The binder covers a surface of a bacterial DUF695 domain-containing protein where strands, loops and part of a helix meet. Aromatic side chains lie there among many acidic ones.

Target sequence: MSYDLMVFDPAAAPAKRGDFLDWYEQQTEWADDQDYDNPAVCTPPLQAFHADIAAEFPPAEDEDTGTDYTIDRSLIYMSFLDWDKIDDAHGAVSRLAAKHALGFFDVSSDLAEVWLPDKKGGLRIAHSD

Starting design, a 71-residue minibinder: QYLDLPPNFARRLFKRVKPAAARGERALYDLYAEYVRKYPEFRRVSPRAFVRSARAALRSGRAGRLRFPLQ

Folding the sequences together gives this model.
């Protein structure tokens, strides 16, 4: 169906694996009366991340191509629909999450790693399956 | 057991479910048939289970509440 990645503001997410996964499931239930297309609702690092990633991966125009962005105050959920570009998408999201000191949840990975900013401009694994 | 739906897939489907439900039950069955053709995993969900679950998710107002029991 799609290759999914999420970035998030580390301050908003629970630290422990189980609490994190409960939070993730609750956040991604998508209320039908909320606007998820407005990057202005994001915290400043997420707004900057969105500007960078959307320039490389423009928003989806249909169900088969592009990137389907769902945007909330403390997270950006991304579904990459172009199977040819999945490795590029992972590399870009990982690099840009590190650049903006954001958390990165590798939703589609077998280990479902959660990465947090280290103090050196990179990411470190916080937890995984 | 439920069909595993990625969150944004569920959101896109929910956007289709709303206008189909407003047109009537036949439109929901037509949507099911479209999804079975495009996504073979939907063959594991009966047509009646699809329509029932679509209506339940609409009452909740949350796409993540699209839960399709497997046959």
């Amino acid at each position: 169906m799609s290759y999914d990645l999420m970035v998030f503001d580390p301050a908003a997410a629970p630290a422990k694996r189980g609490d994190f996964l409960d939070w993730y499931e609750q956040q991604t239930e998508w209320a039908d009366d909320q606007d998820y297309d407005n990057p202005a609702v994001c915290t400043p690092p997420l707004q900057a991340f969105h500007a960078d990633i959307a320039a490389e991966f423009p928003p989806a125009e249909d169900e088969d191509t592009g990137t389907d962005y769902t945007i909330d105050r403390s997270l950006i959920y991304m579904s990459f629909l172009d199977w040819d570009k999945i490795d590029d998408a992972h590399g870009a999201v990982s690099r840009l999450a590190a650049k903006h000191a954001l958390g990165f949840f590798d939703v589609s990975s077998d280990l479902a790693e959660v990465w947090l900013p280290d103090k050196k401009g990179g990411l470190r694994i916080a937890h995984s399956d | 057991q439920y069909l595993d739906l990625p969150p944004n897939f569920a959101r896109r489907l929910f956007k289709r479910v709303k206008p189909a439900a407003a047109r009537g039950e036949r439109a929901l069955y037509d949507l099911y048939a479209e999804y079975v053709r495009k996504y073979p995993e939907f063959r594991r969900v009966s047509p009646r289970a699809f329509v029932r679950s679509a209506r339940a998710a609409l009452r909740s107002g949350r796409a993540g509440r699209l839960r399709f029991p497997l046959q």

All structures and binding outcomes here are a model's predictions, not measurements. Each round mutates the working design, the best binder so far, and mutations are discarded unless described as kept.

## Round 1

What does A to P at position 63 do? It is predicted to weaken binding. The binder's loop residue A63 makes backbone hydrogen bonds with target E29 and W30. Proline, which has no backbone NH, loses these while touching target W30 and D32. Binder R11 also loses its salt bridge to target D37, so the cost may be spread across the interface.

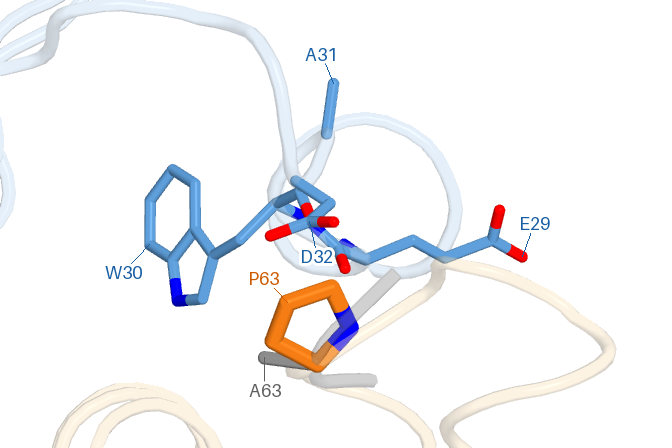
A to P at position 63 near target E29, W30 and D32, with the old side chain gray, the new one orange and target residues blue. These views use one predicted model apiece and draw its polar contacts as dashes; the discussion ignores those that don't recur across predictions.

## Round 2

How does R to N at position 11 fare? Affinity is expected to fall sharply. From helix 1, R11 lies against target W30, Y36 and T70, hydrogen-bonds to T70 and pairs with D37. Asparagine yields no reliable model of the complex, probably lacking the reach and charge for that job.

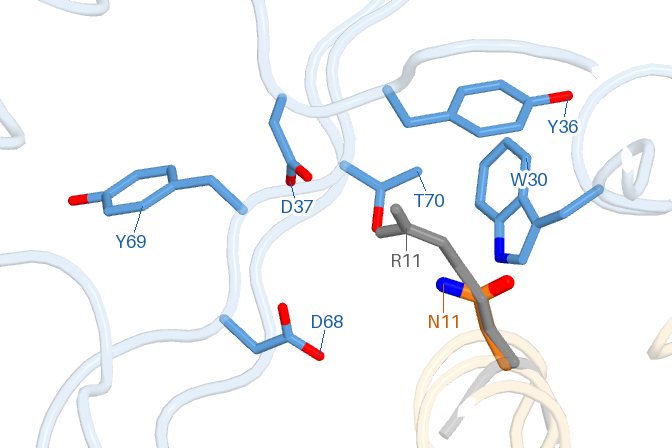
R to N at position 11, near target W30, Y36, D37 and T70.

## Round 3

And A to F at position 63? This is predicted to weaken binding. Phenylalanine touches target W30, A31 and D32, but alanine's backbone bonds disappear, as does binder R62's contact with target A31. The bulky ring may displace the loop.

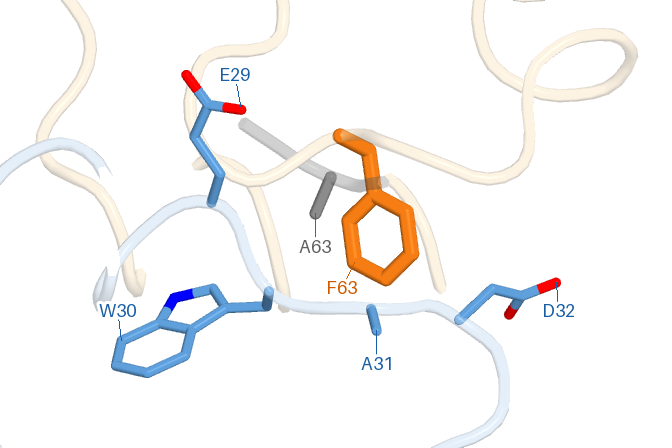
A to F at position 63, near target E29 to D32.

## Round 4

What follows from N to Q at position 8 with Y to E at position 35? Much weaker binding is predicted. In helix 1, N8 hydrogen-bonds to target W30, T70, S79 and the D68 backbone. The longer glutamine retains only the T70 bond. In helix 2, Y35 grazes target E63, whereas glutamate makes no lasting contact. Either mutation could be responsible.

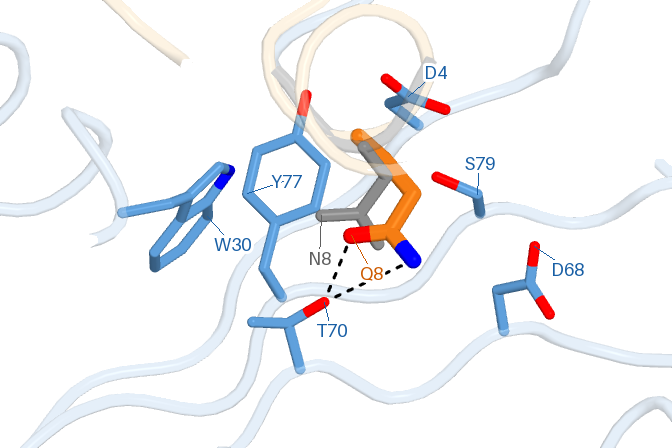
N to Q at position 8, near target W30, D68, T70 and S79.

## Round 5

What about K to E at position 38? It is expected to reduce affinity. K38, in helix 2, forms salt bridges with target E63 and D64. Glutamate loses both and is probably repelled by this acidic loop.

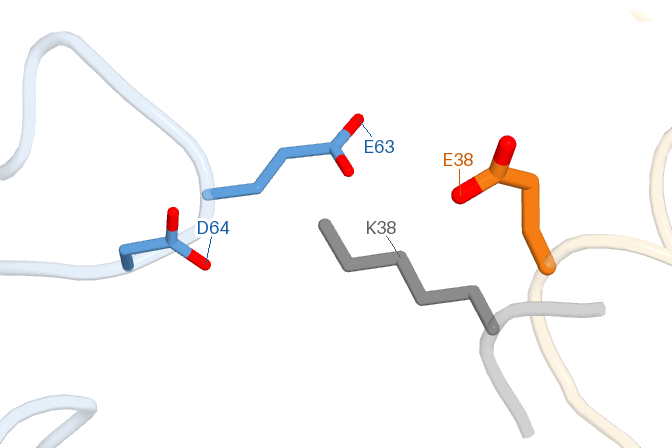
K to E at position 38, near target E63 and D64.

## Round 6

How do N to M at position 8 and R to H at position 62 perform together? They are predicted to weaken binding greatly, leaving no dependable binding arrangement. Methionine cannot reproduce N8's hydrogen bonds, and histidine replaces a loop arginine that rests on target E29 and A31. Their effects cannot be separated.

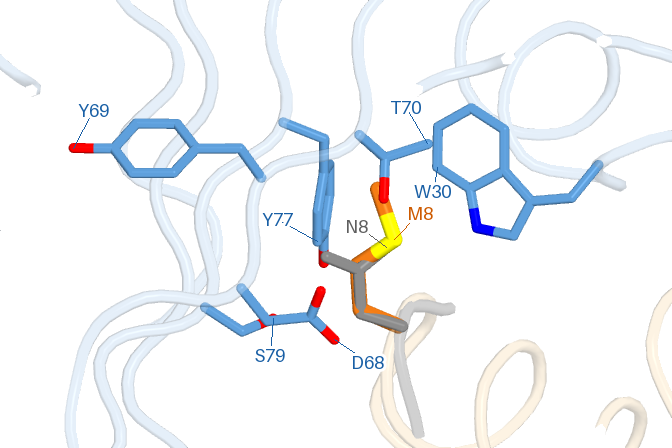
N to M at position 8, overlaid on the earlier pose near target D68, T70 and S79.

## Round 7

What happens with R to A at position 26 and R to L at position 55? Predicted binding is essentially unchanged. These positions, in helices 2 and 4, make no sustained target contact before or after.

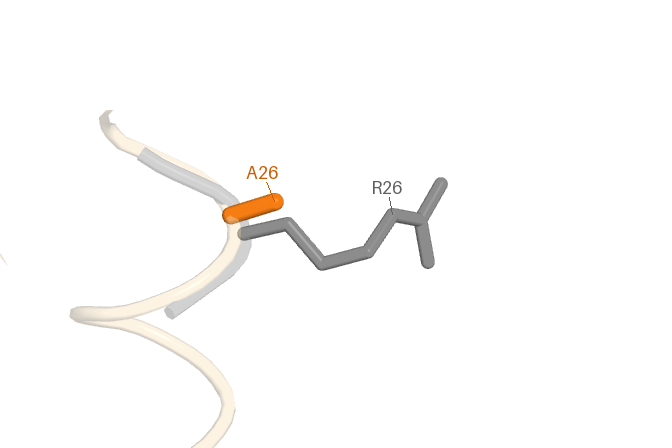
R to A at position 26, with no target residue close enough to draw.

## Round 8

How about P to A at position 7 with A to M at position 63? A large drop in affinity is expected, and the model finds no convincing placement. P7, in helix 1, nestles against target T28, W30 and Y77, and its backbone hydrogen-bonds to W30. Alanine offers less surface there, while methionine may crowd the loop, so either could contribute.

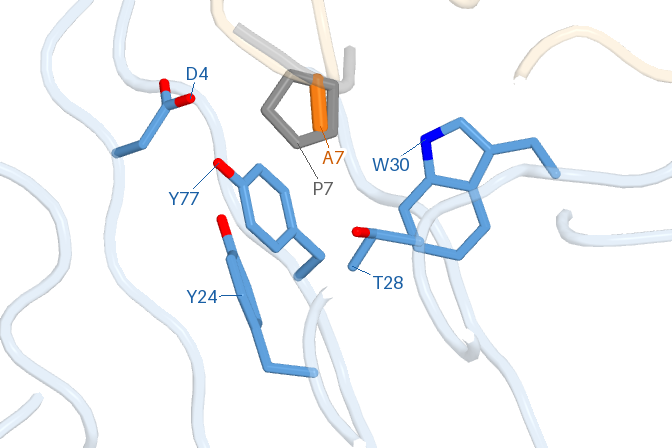
P to A at position 7, overlaid on the earlier pose near target T28, W30 and Y77.

## Round 9

What does P to S at position 6 bring? It is predicted to strengthen binding, and is kept in the working design. Just before helix 1, proline merely rests on target M1. Serine hydrogen-bonds to target D4 and S79, suggesting that a small hydroxyl suits this polar patch of strands, even though binder N8 loses its bond to target W30.

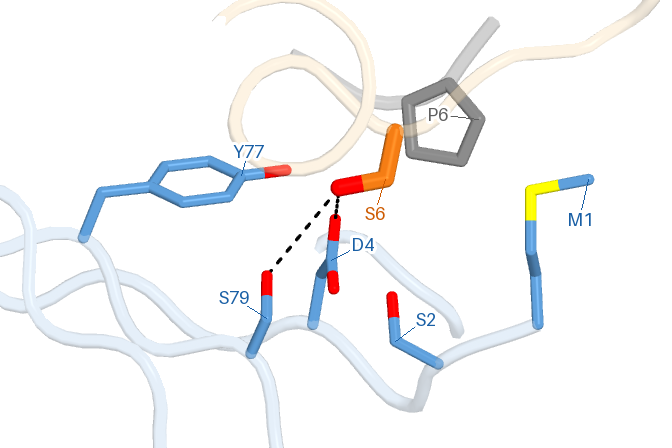
P to S at position 6, near target M1, D4 and S79.

## Round 10

What comes of N to L at position 8 with R to L at position 62? The pair is expected to reduce affinity steeply, and no trustworthy complex emerges. Leucine's side chain cannot make N8's hydrogen bonds to target D68, T70 and S79, and it removes R62's positive charge beside target E29. Either loss may matter.

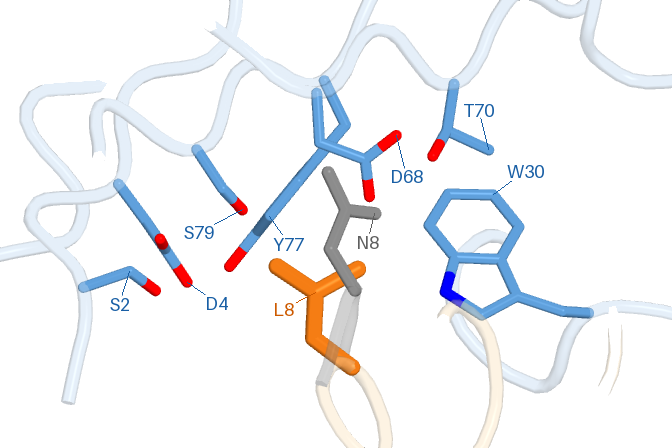
N to L at position 8, near target D68, T70 and S79.

## Round 11

And P to E at position 7 with F to L at position 9? Binding is predicted to weaken severely, with the binder's position left uncertain. Glutamate puts a charge where proline meets target W30 and Y77, plausibly a poor match. However, the ring of F9, which leans on target M1 from helix 1, is removed too.

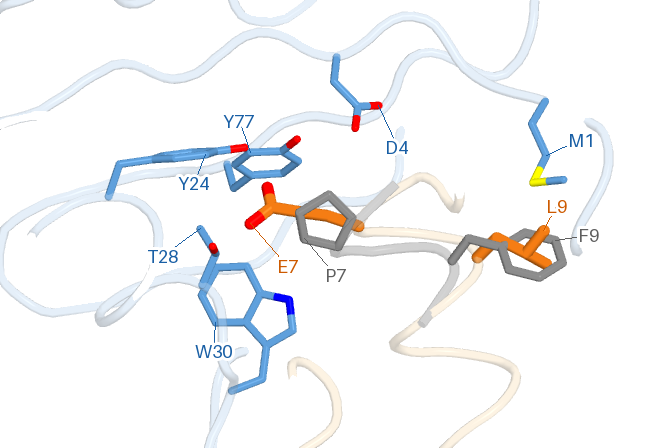
P to E at position 7 and F to L at position 9, overlaid on the earlier pose near target M1, W30 and Y77.

## Round 12

How do K to R at position 15 and R to V at position 62 fare? Together they are expected to reduce affinity. In helix 1, K15 brushes target D37, while arginine holds no contact. V62 retains target E29 but loses A31. Binder R11 also lets go of target T70, and binder A63 loses its backbone bond to target E29. Neither mutation can be singled out.

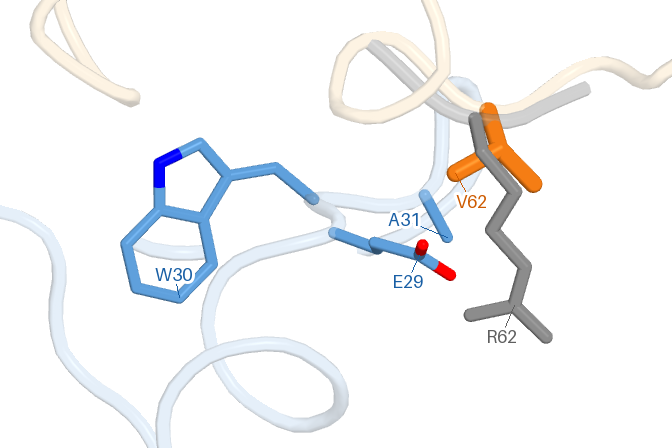
R to V at position 62, near target E29, W30 and A31.

## Round 13

What does Y to F at position 2 change? Expected affinity stays about level. Neither ring engages the target steadily from the binder's N-terminal loop, so the hydroxyl appears dispensable.

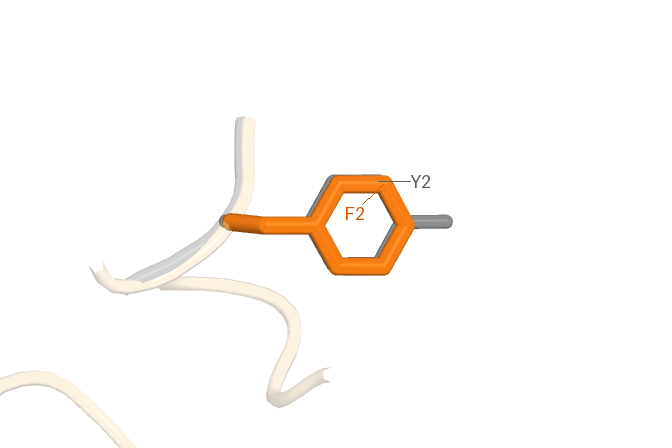
Y to F at position 2, with no target residue close enough to draw.

## Round 14

What results from N to F at position 8 with G to S at position 64? Far weaker binding is predicted, without a credible bound structure. Phenylalanine puts a large nonpolar ring in N8's hydrogen-bonding site. Serine adds a side chain where the loop's G64 bonds to target E29, backbone to backbone. Both are plausible causes.

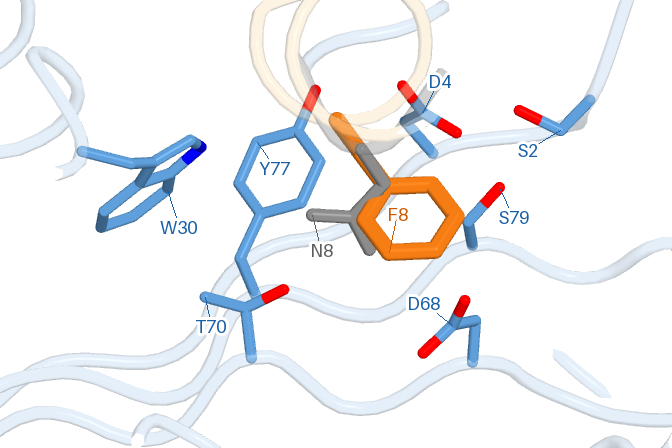
N to F at position 8, near target D68, T70, Y77 and S79.

## Round 15

How does A to P at position 63 behave with binder S6 present? This time, predicted binding hardly changes. Proline still touches target W30, and again the backbone bonds and binder R11's bridge to target D37 are lost. Those bonds are evidently not always essential, and the contacts do not clearly explain the difference from round 1.

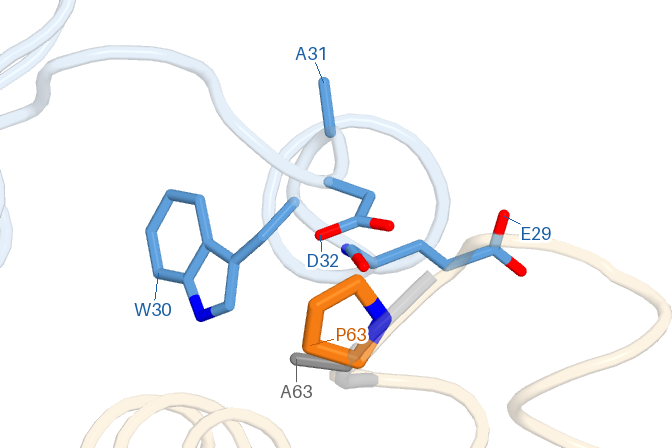
A to P at position 63, near target E29 to D32.

## Round 16

What about G to H at position 64? It is predicted to weaken binding markedly. Histidine rests against target E29 in place of glycine's backbone bond. Farther away, binder P7 loses its bond to target W30, and binder N8 no longer sits snugly on target D68 and S79. A side chain here may shift the whole binder.

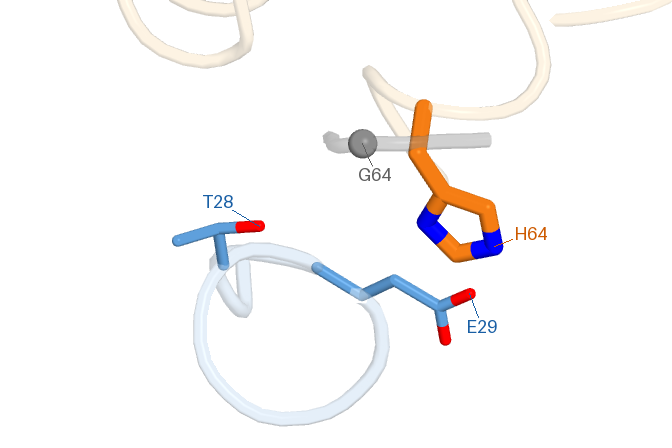
G to H at position 64, near target T28 and E29.

## Round 17

And E to D at position 41? Little change in affinity is expected. From helix 3, E41 touches target M1. The shorter aspartate does not, and binder K38 loses its bridge to target D64, so both contacts seem minor.

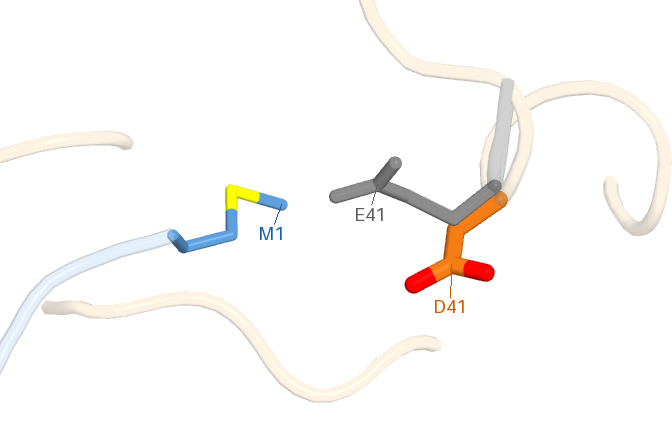
E to D at position 41, near target M1.

## Round 18

What does L to R at position 5 do? Binding is predicted to stay much the same. Leucine, in the N-terminal loop, lies against target M1, while arginine finds no regular partner. This hydrophobic contact apparently contributes little.

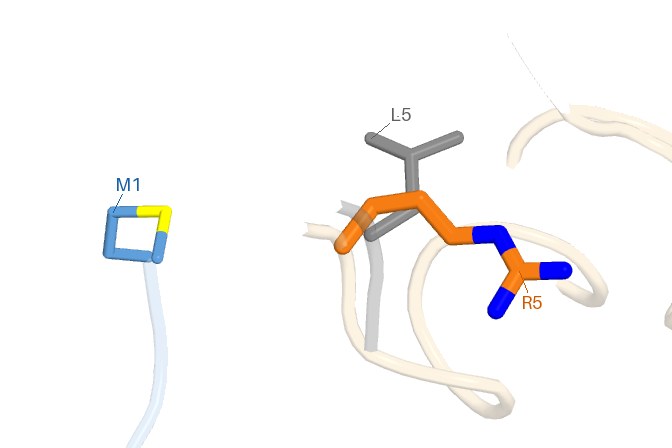
L to R at position 5, near target M1.

## Round 19

How do F to Y at position 14 and R to L at position 55 perform? They are expected to enhance affinity, and both are kept. In helix 1, tyrosine preserves phenylalanine's contact with target D32 and adds a hydrogen bond to it. Position 55 stays clear of the target. The new bond is a plausible explanation, but neither mutation is tested alone.

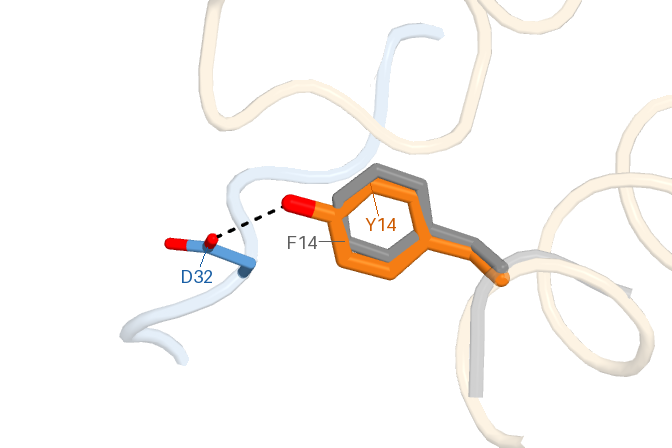
F to Y at position 14, near target D32.

## What this target wants

The best design carries S6, Y14 and L55, and is predicted to bind much more strongly than the starting design.

Final sequence: QYLDLSPNFARRLYKRVKPAAARGERALYDLYAEYVRKYPEFRRVSPRAFVRSALAALRSGRAGRLRFPLQ

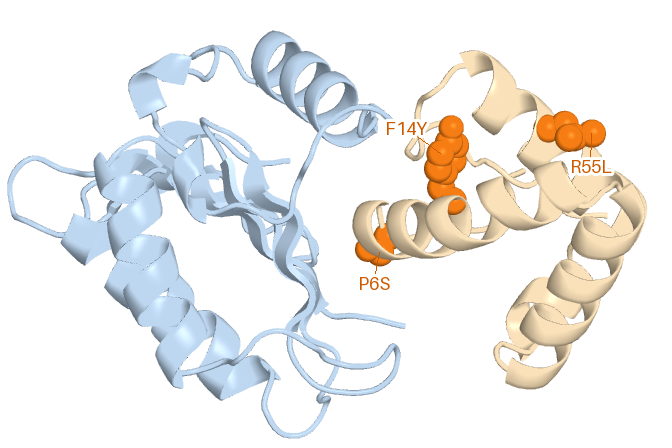
The final complex, with the target pale blue, the binder pale orange and the mutated side chains as orange spheres.

The predictions favor an interface built around helix 1. It needs a long, positive R11 reaching across target W30 to D37, preceded by a small hydroxyl at position 6 for target D4 and S79. Proline at position 7 suits target W30 and Y77, asparagine at 8 suits target D68, T70 and S79, and tyrosine at 14 suits target D32, though the evidence for these three comes from paired mutations.

The binder's loop at positions 61 to 65 pairs its backbone with target E29, W30 and D32. Here the predictions favor glycine at 64, a small residue at 63 and, less certainly, arginine at 62. Position 38 does better with a positive charge facing the target's acidic loop.

They disfavor bulk at binder positions 63 and 64, an acid at 38, a short neutral residue at 11 and, tentatively, replacing P7 or N8. Binder positions 2, 5, 26, 41 and 55 tolerate the substitutions tried.